Interviewer: The target is the pyocin activator protein PrtN.

Target sequence: MNTLFLLMAQYQKAAVSLNEISEEYLGMTPRRANELASANRLPLATFQLYSQKSPRMVHLSDLADWLDTQREAARKQWSKSQVS

Starting binder: SEEDEEEQKKNLIAFLKFVIKHANKLSAYMKEKINTTDEEEEVTPEEFKVVVIIKKGLLKELKELDEIVGYDASEEKKKFKKVFKKFEKKYGN

The predicted pose of the binder on its target:
């Protein structure tokens, strides 16, 4: 079962607020994540549903793709450190 | 303002279509599992529970968005529910 489906089961929706994922998945405070998002320096695209005062949201498909990329890079690095 | 309201409606319709896209991705997964004959590729009871959770969440999201924007997603919902019914018949207890 792929990453996107597991995230959708976790959050039970197609997108999540940046605030909800900043610490768990990005390792930074919501304040810092929003600063980076406003500067277009966050590794995830964000959007706002209602207004410029609405929470920044992230599509779970984008989060899943980013996590899979990080996971693949880590797996390659880990496998290089292991003796076959 | 009228411009803010148009932007809100545009954003909500785009998001509704994105939710439909996610429902279509789950439908594609379910169709693949309905049609598989490989025991290694079959859905486990734990995976079935995950699909049920996702399906319920997506249908709730579609209902809430339909009420806000007045977009008719009835055909997309019908197709999604039909695929789930077949999936449940094969893997549900």
């Amino acid at each position: 079962m792929n990453t996107l489906f597991l995230l959708m089961a976790q959050y039970q929706k197609a997108a999540v607020s940046l605030n909800e994922i900043s610490e768990e998945y990005l390792g930074m405070t919501p304040r810092r994540a929003n600063e980076l998002a406003s500067a277009n320096r966050l590794p995830l695209a964000t959007f706002q549903l209602y207004s410029q005062k609405s929470p920044r949201m992230v599509h779970l498909s984008d989060l899943a793709d980013w996590l899979d990329t990080q996971r693949e890079a880590a797996r390659k690095q880990w496998s290089k450190s292991q003796v076959s | 303002s009228e411009e803010d309201e148009e932007e809100q409606k545009k954003n909500l319709i785009a998001f509704l279509k994105f939710v439909i896209k996610h429902a279509n991705k789950l439908s594609a997964y379910m169709k693949e599992k309905i049609n598989t004959t490989d025991e290694e590729e079959e859905v486990t009871p734990e995976e079935f529970k995950v699909v049920v959770i996702i399906k319920k969440g997506l249908l709730k999201e579609l209902k809430e968005l339909d009420e806000i924007v007045g977009y008719d997603a009835s055909e997309e919902k019908k197709k999604f529910k039909k695929v789930f019914k077949k999936f449940e018949k094969k893997y549900g207890n």

All structures and changes in binding discussed here are computational predictions, unconfirmed by measurement.

The first variant is E61→K, in the binder's second helix. What does the glutamate touch, and how does lysine fare?

Designer: E61 rests against the target's K13 and hydrogen-bonds to the backbone of A14. The variant scores far below the starting design, which remains our baseline. It has no reliable docked position. Lysine probably loses the hydrogen bond and brings a positive charge next to K13.

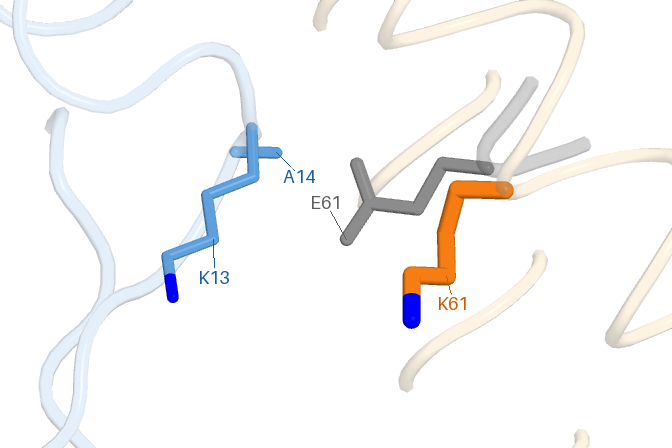
E61→K beside target K13 and A14, with the old side chain gray, the new one orange and the target's residues blue. Only one of the repeated predictions is pictured each time, with dashes for its possible hydrogen bonds; the description keeps to bonds found in a majority of the models.

Interviewer: What about Q8→E, in the first helix?

Designer: Q8 lies against the target's Y50. The prediction is about level with the baseline, so glutamine stays. Glutamate is similar in shape and keeps the contact, which suggests that a negative charge matters little here.

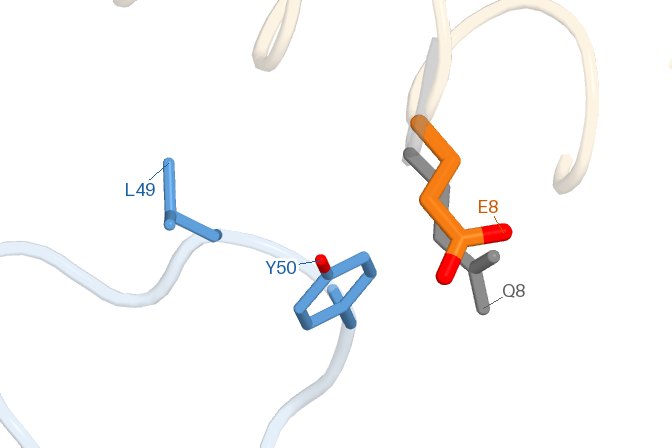
Q8→E near target L49 and Y50.

Interviewer: And F18→W, further along that helix?

Designer: F18 contacts the target's A14 and H59. With tryptophan, the design is expected to be a much weaker binder, and its placement on the target becomes uncertain. The double ring may be too large for the space.

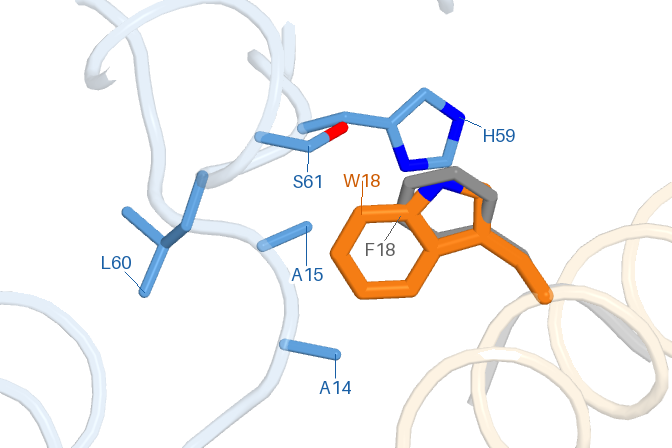
F18→W with target A14, A15, H59, L60 and S61.

Interviewer: How does F18→H compare?

Designer: It replaces the same phenyl ring beside target A14 and H59, and scores about even with the baseline, which stands. Histidine keeps H59 but lets go of A14, which the binder's F15 picks up. A smaller, more polar ring appears to be adequate.

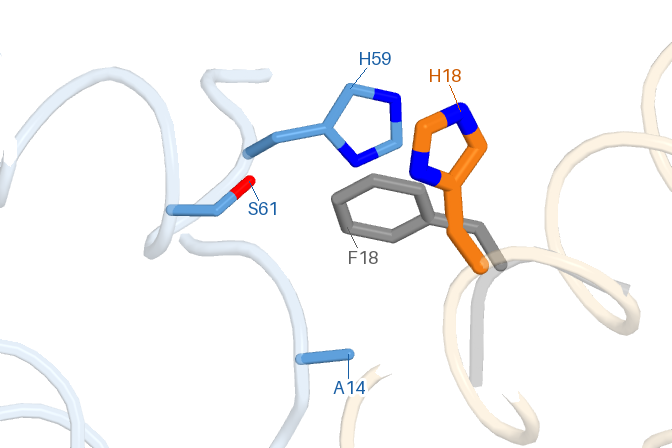
F18→H with target A14, H59 and S61.

Interviewer: What happens with G57→A, in the second helix?

Designer: G57 only grazes the target's Q12. Alanine comes out ahead in the prediction and becomes part of the baseline. Its methyl group settles against Q12, while the binder's F18 loses touch with target A14. The gain plausibly comes from filling a small gap, and from alanine favoring a helix more than glycine does.

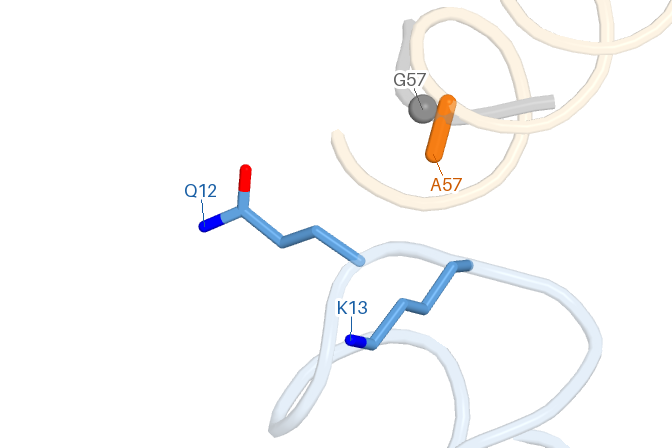
G57→A beside target Q12 and K13.

Interviewer: With A57 in place, what does F18→H do?

Designer: F18 now leans only on the target's H59. The variant ranks roughly level with the baseline, so phenylalanine remains. Histidine holds the same contact, and either ring seems able to do the job.

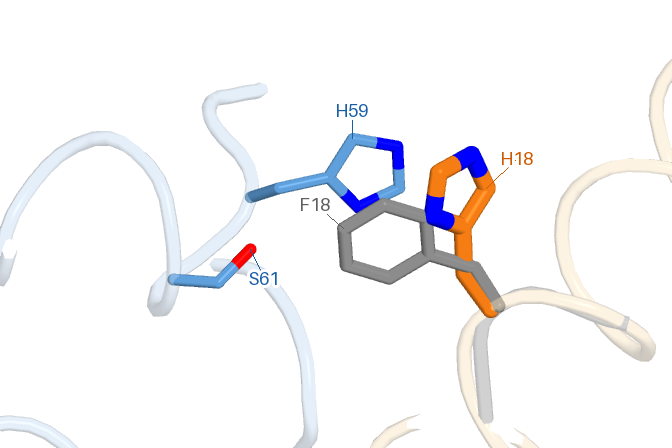
F18→H in the A57 design, with target H59 and S61.

Interviewer: What about L26→I, in the first helix?

Designer: L26 sits against the target's F5. The isoleucine variant is expected to be a weaker binder. It still reaches F5, so the contacts do not explain the drop. Isoleucine branches closer to the backbone, which may suit the helix or the neighboring ring less well.

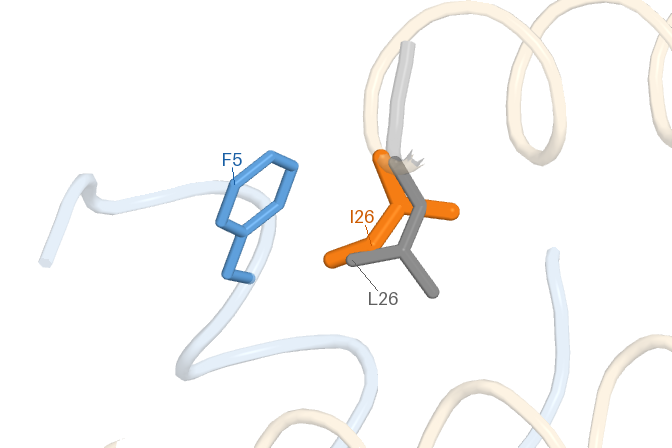
L26→I against target F5.

Interviewer: And Q8→M?

Designer: This replaces the glutamine lying on the target's Y50. The predicted binding is essentially unchanged, and the baseline keeps Q8. Methionine also meets Y50. Since neutral polar, acidic and hydrophobic side chains fare alike, this contact seems undemanding about chemistry.

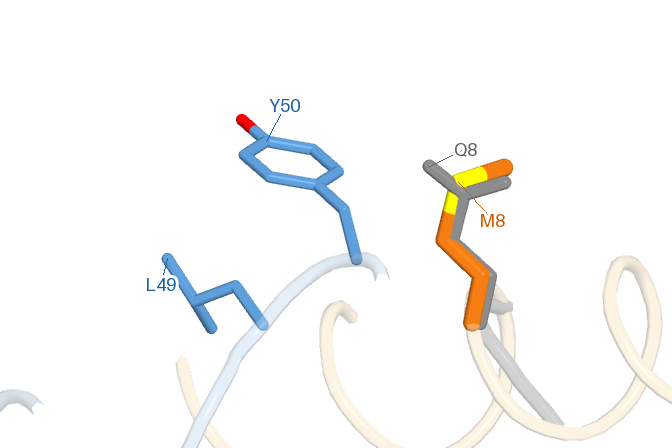
Q8→M near target L49 and Y50.

Interviewer: How does V51→A fare, in the second helix?

Designer: V51 just brushes the target's M1. The variant scores below the baseline. Alanine makes no lasting contact with the target. That light touch may count, or valine may support the binder's own packing, and the contacts cannot separate those possibilities.

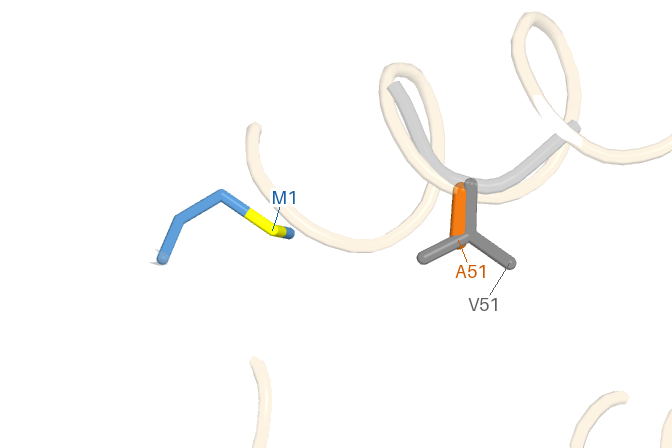
V51→A near target M1.

Interviewer: What about I54→L, a turn further on?

Designer: I54 nestles among F5, M8 and A9, on a helix of the target. Leucine comes out far behind in the prediction, with no dependable arrangement of the complex. The side chains are equal in size and similarly hydrophobic, so the likely issue is shape: leucine carries its bulk further from the backbone.

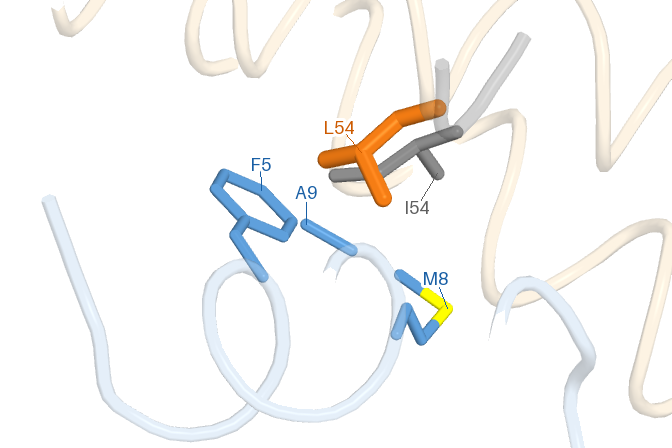
I54→L among target F5, M8 and A9.

Interviewer: And N11→M, in the first helix?

Designer: N11 touches the target's L49. The methionine variant is expected to be a far weaker binder, and the model cannot place it with confidence. A hydrophobic residue might look suitable beside leucine, but the short, polar amide may fit this target loop in a way that a longer chain cannot.

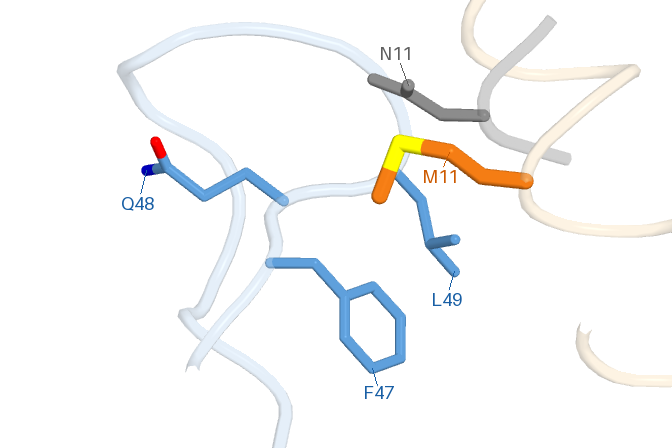
N11→M beside target F47, Q48 and L49.

Interviewer: What does I54→Y do?

Designer: It replaces the isoleucine that meets target F5, M8 and A9. This variant falls far below the baseline and has no trustworthy binding orientation. If the space is closely fitted to isoleucine, a large ring with a polar tip would probably crowd it.

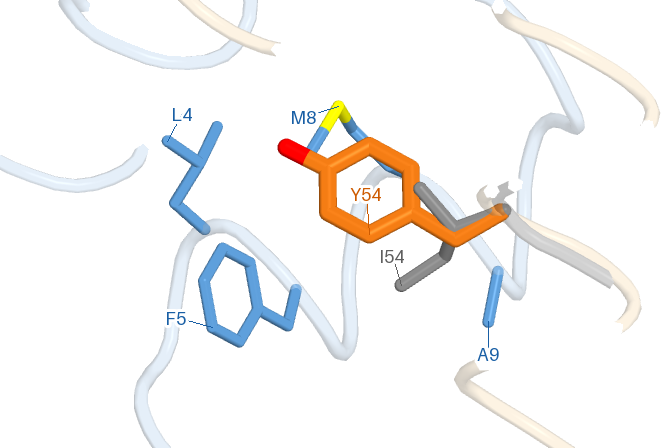
I54→Y laid onto the earlier design's pose, with target L4, F5, M8 and A9.

Interviewer: And I54→A?

Designer: Starting from those same contacts with F5, M8 and A9, alanine comes out behind in the prediction, though less severely than leucine or tyrosine. It retains only M8. Elsewhere, binder V50 gains target F5 and L6, binder E61 settles more closely on target A14, and binder L12 loses target L49. The interface seems to accommodate a gap more readily than misplaced bulk, but isoleucine stays.

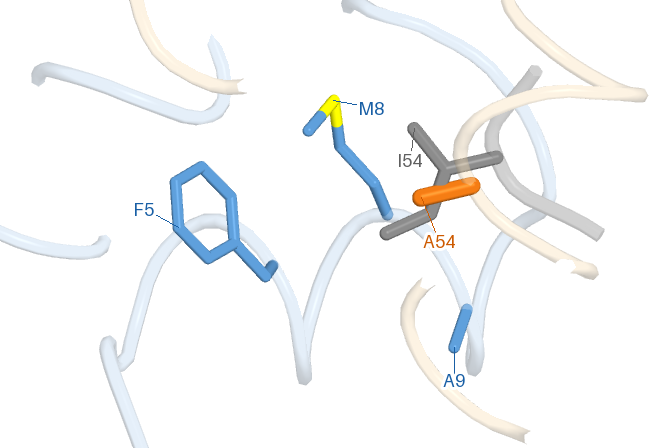
I54→A among target F5, M8 and A9.

Interviewer: How about L26→E?

Designer: The leucine in question rests on the target's F5. Glutamate scores far below the baseline, leaving no convincing model of the complex. Pressing a charge against a hydrophobic ring is probably costly. Taken with the isoleucine result, this suggests a need for both nonpolar character and leucine's shape.

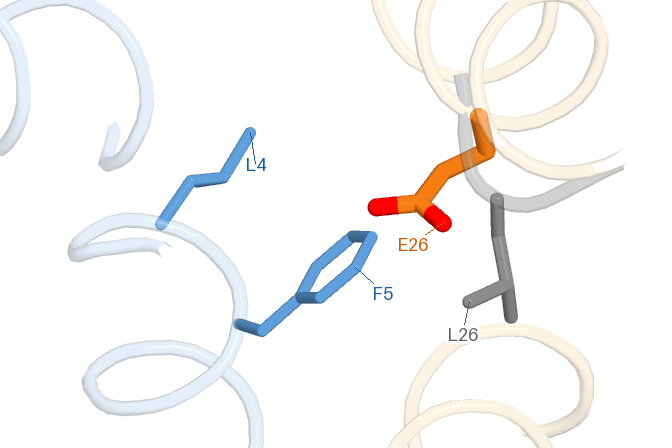
L26→E near target L4 and F5.

Interviewer: What about its neighbor, K25→Y?

Designer: K25 makes only glancing contact with the target's L4, F5 and S61. Tyrosine is expected to make this a much weaker binder, and no clear docking emerges. Those faint contacts explain little, though a flexible lysine may bend toward solvent where a rigid ring would get in the way.

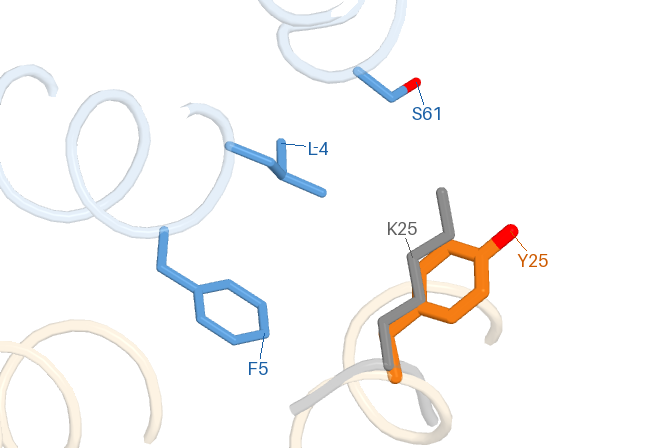
K25→Y laid onto the earlier design's pose, with target L4, F5 and S61.

Interviewer: What happens with F15→L, also in the first helix?

Designer: F15 spreads across the target's A15, F47, L49 and H59. The variant scores about the same as the baseline, which is retained. Leucine keeps only L49, while binder K25 gains target L4 and binder L12 loses target L49. The contacts do not account for so little change, although phenylalanine may contribute less than its reach suggests.

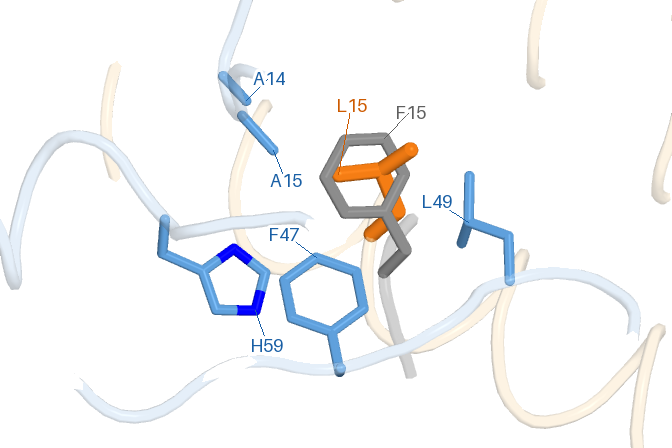
F15→L with target A14, A15, F47, L49 and H59.

Interviewer: And F15→Y?

Designer: Here too the original ring touches target A15, F47, L49 and H59. The tyrosine variant is expected to be a stronger binder, and Y15 joins A57 in the baseline. It preserves those contacts, adds target A14 and hydrogen-bonds to the backbone of target A15. Since leucine and phenylalanine fare alike, the likely advantage is the hydroxyl, held by the ring within reach of a backbone partner.

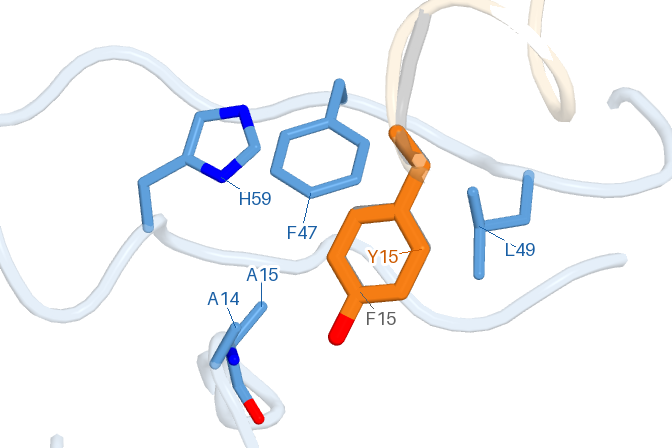
F15→Y with target A14, A15, F47, L49 and H59.

Interviewer: How does E61→N fare?

Designer: E61 still lies along the target's K13 and hydrogen-bonds to the backbone of A14. Asparagine comes out far behind in the prediction. It loses both interactions and bonds to the backbone of target Q12 instead, while binder N11 gains contact with target L49. Considering lysine as well, this position probably depends on glutamate's reach, its negative charge, or both.

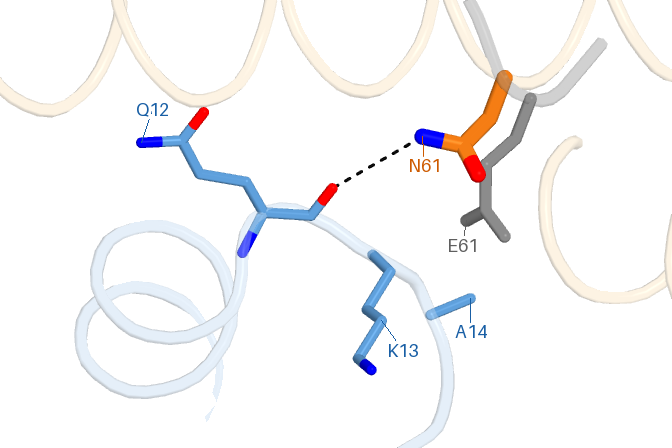
E61→N with target Q12, K13 and A14.

Interviewer: What about H22→D, in the first helix?

Designer: H22 contacts the target's L4, M8 and A14. Aspartate scores above the baseline and is carried forward. It touches only M8, so the contacts do not explain the gain. A smaller side chain may relieve crowding, but that is conjecture.

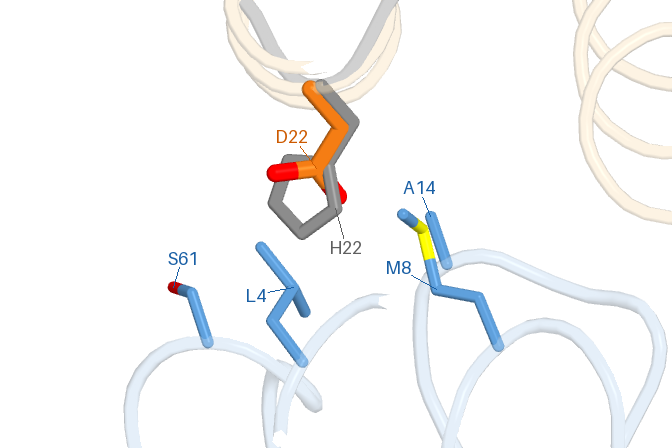
H22→D with target L4, M8, A14 and S61.

Interviewer: Which design is best overall?

Designer: The one combining G57→A, F15→Y and H22→D. It scores far above the starting design, and its interface is predicted with confidence.

Final binder: SEEDEEEQKKNLIAYLKFVIKDANKLSAYMKEKINTTDEEEEVTPEEFKVVVIIKKALLKELKELDEIVGYDASEEKKKFKKVFKKFEKKYGN

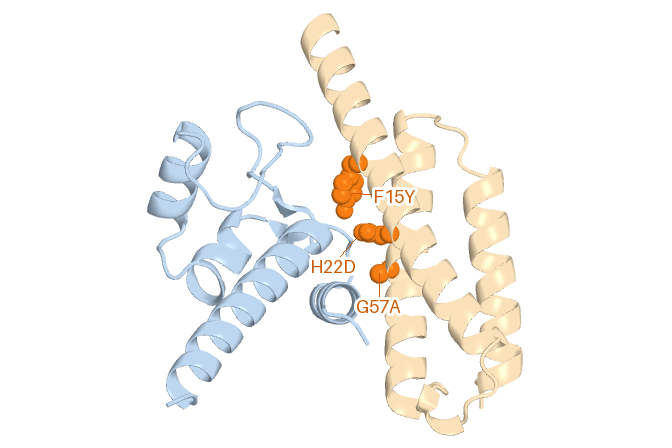
The whole final complex, with the target pale blue, the binder pale orange and the side chains that differ from the start as orange spheres.

Interviewer: So what does this target want from a binder?

Designer: The predictions favor closely fitted hydrophobic side chains over the target's F5, M8 and A9. On the binder, that means isoleucine at 54 and leucine at 26, where even their isomers lose ground. Binder Y29, E47, V50, I53 and L58 complete the contacts around this patch and target M1, though their preferences are untested. Valine is favored over alanine at binder position 51, alanine over glycine at 57, and aspartate over histidine at 22.

They also favor polar groups that reach the target's backbone. In the final model, binder Y15 bonds to A15 while covering F47, L49 and H59, binder E61 bonds to A14 beside K13, and binder N11 bonds to Q48 beside L49. Binder position 18 accepts phenylalanine or histidine against H59, and position 8, which shares Y50 with binder L12, is tolerant.

The changes they disfavor most on the binder are larger rings at 18, 25 and 54, leucine at 54, an acidic residue at 26, methionine at 11, and lysine or asparagine at 61. Matching shape and placing hydrogen bonds appear to matter more here than adding hydrophobic bulk.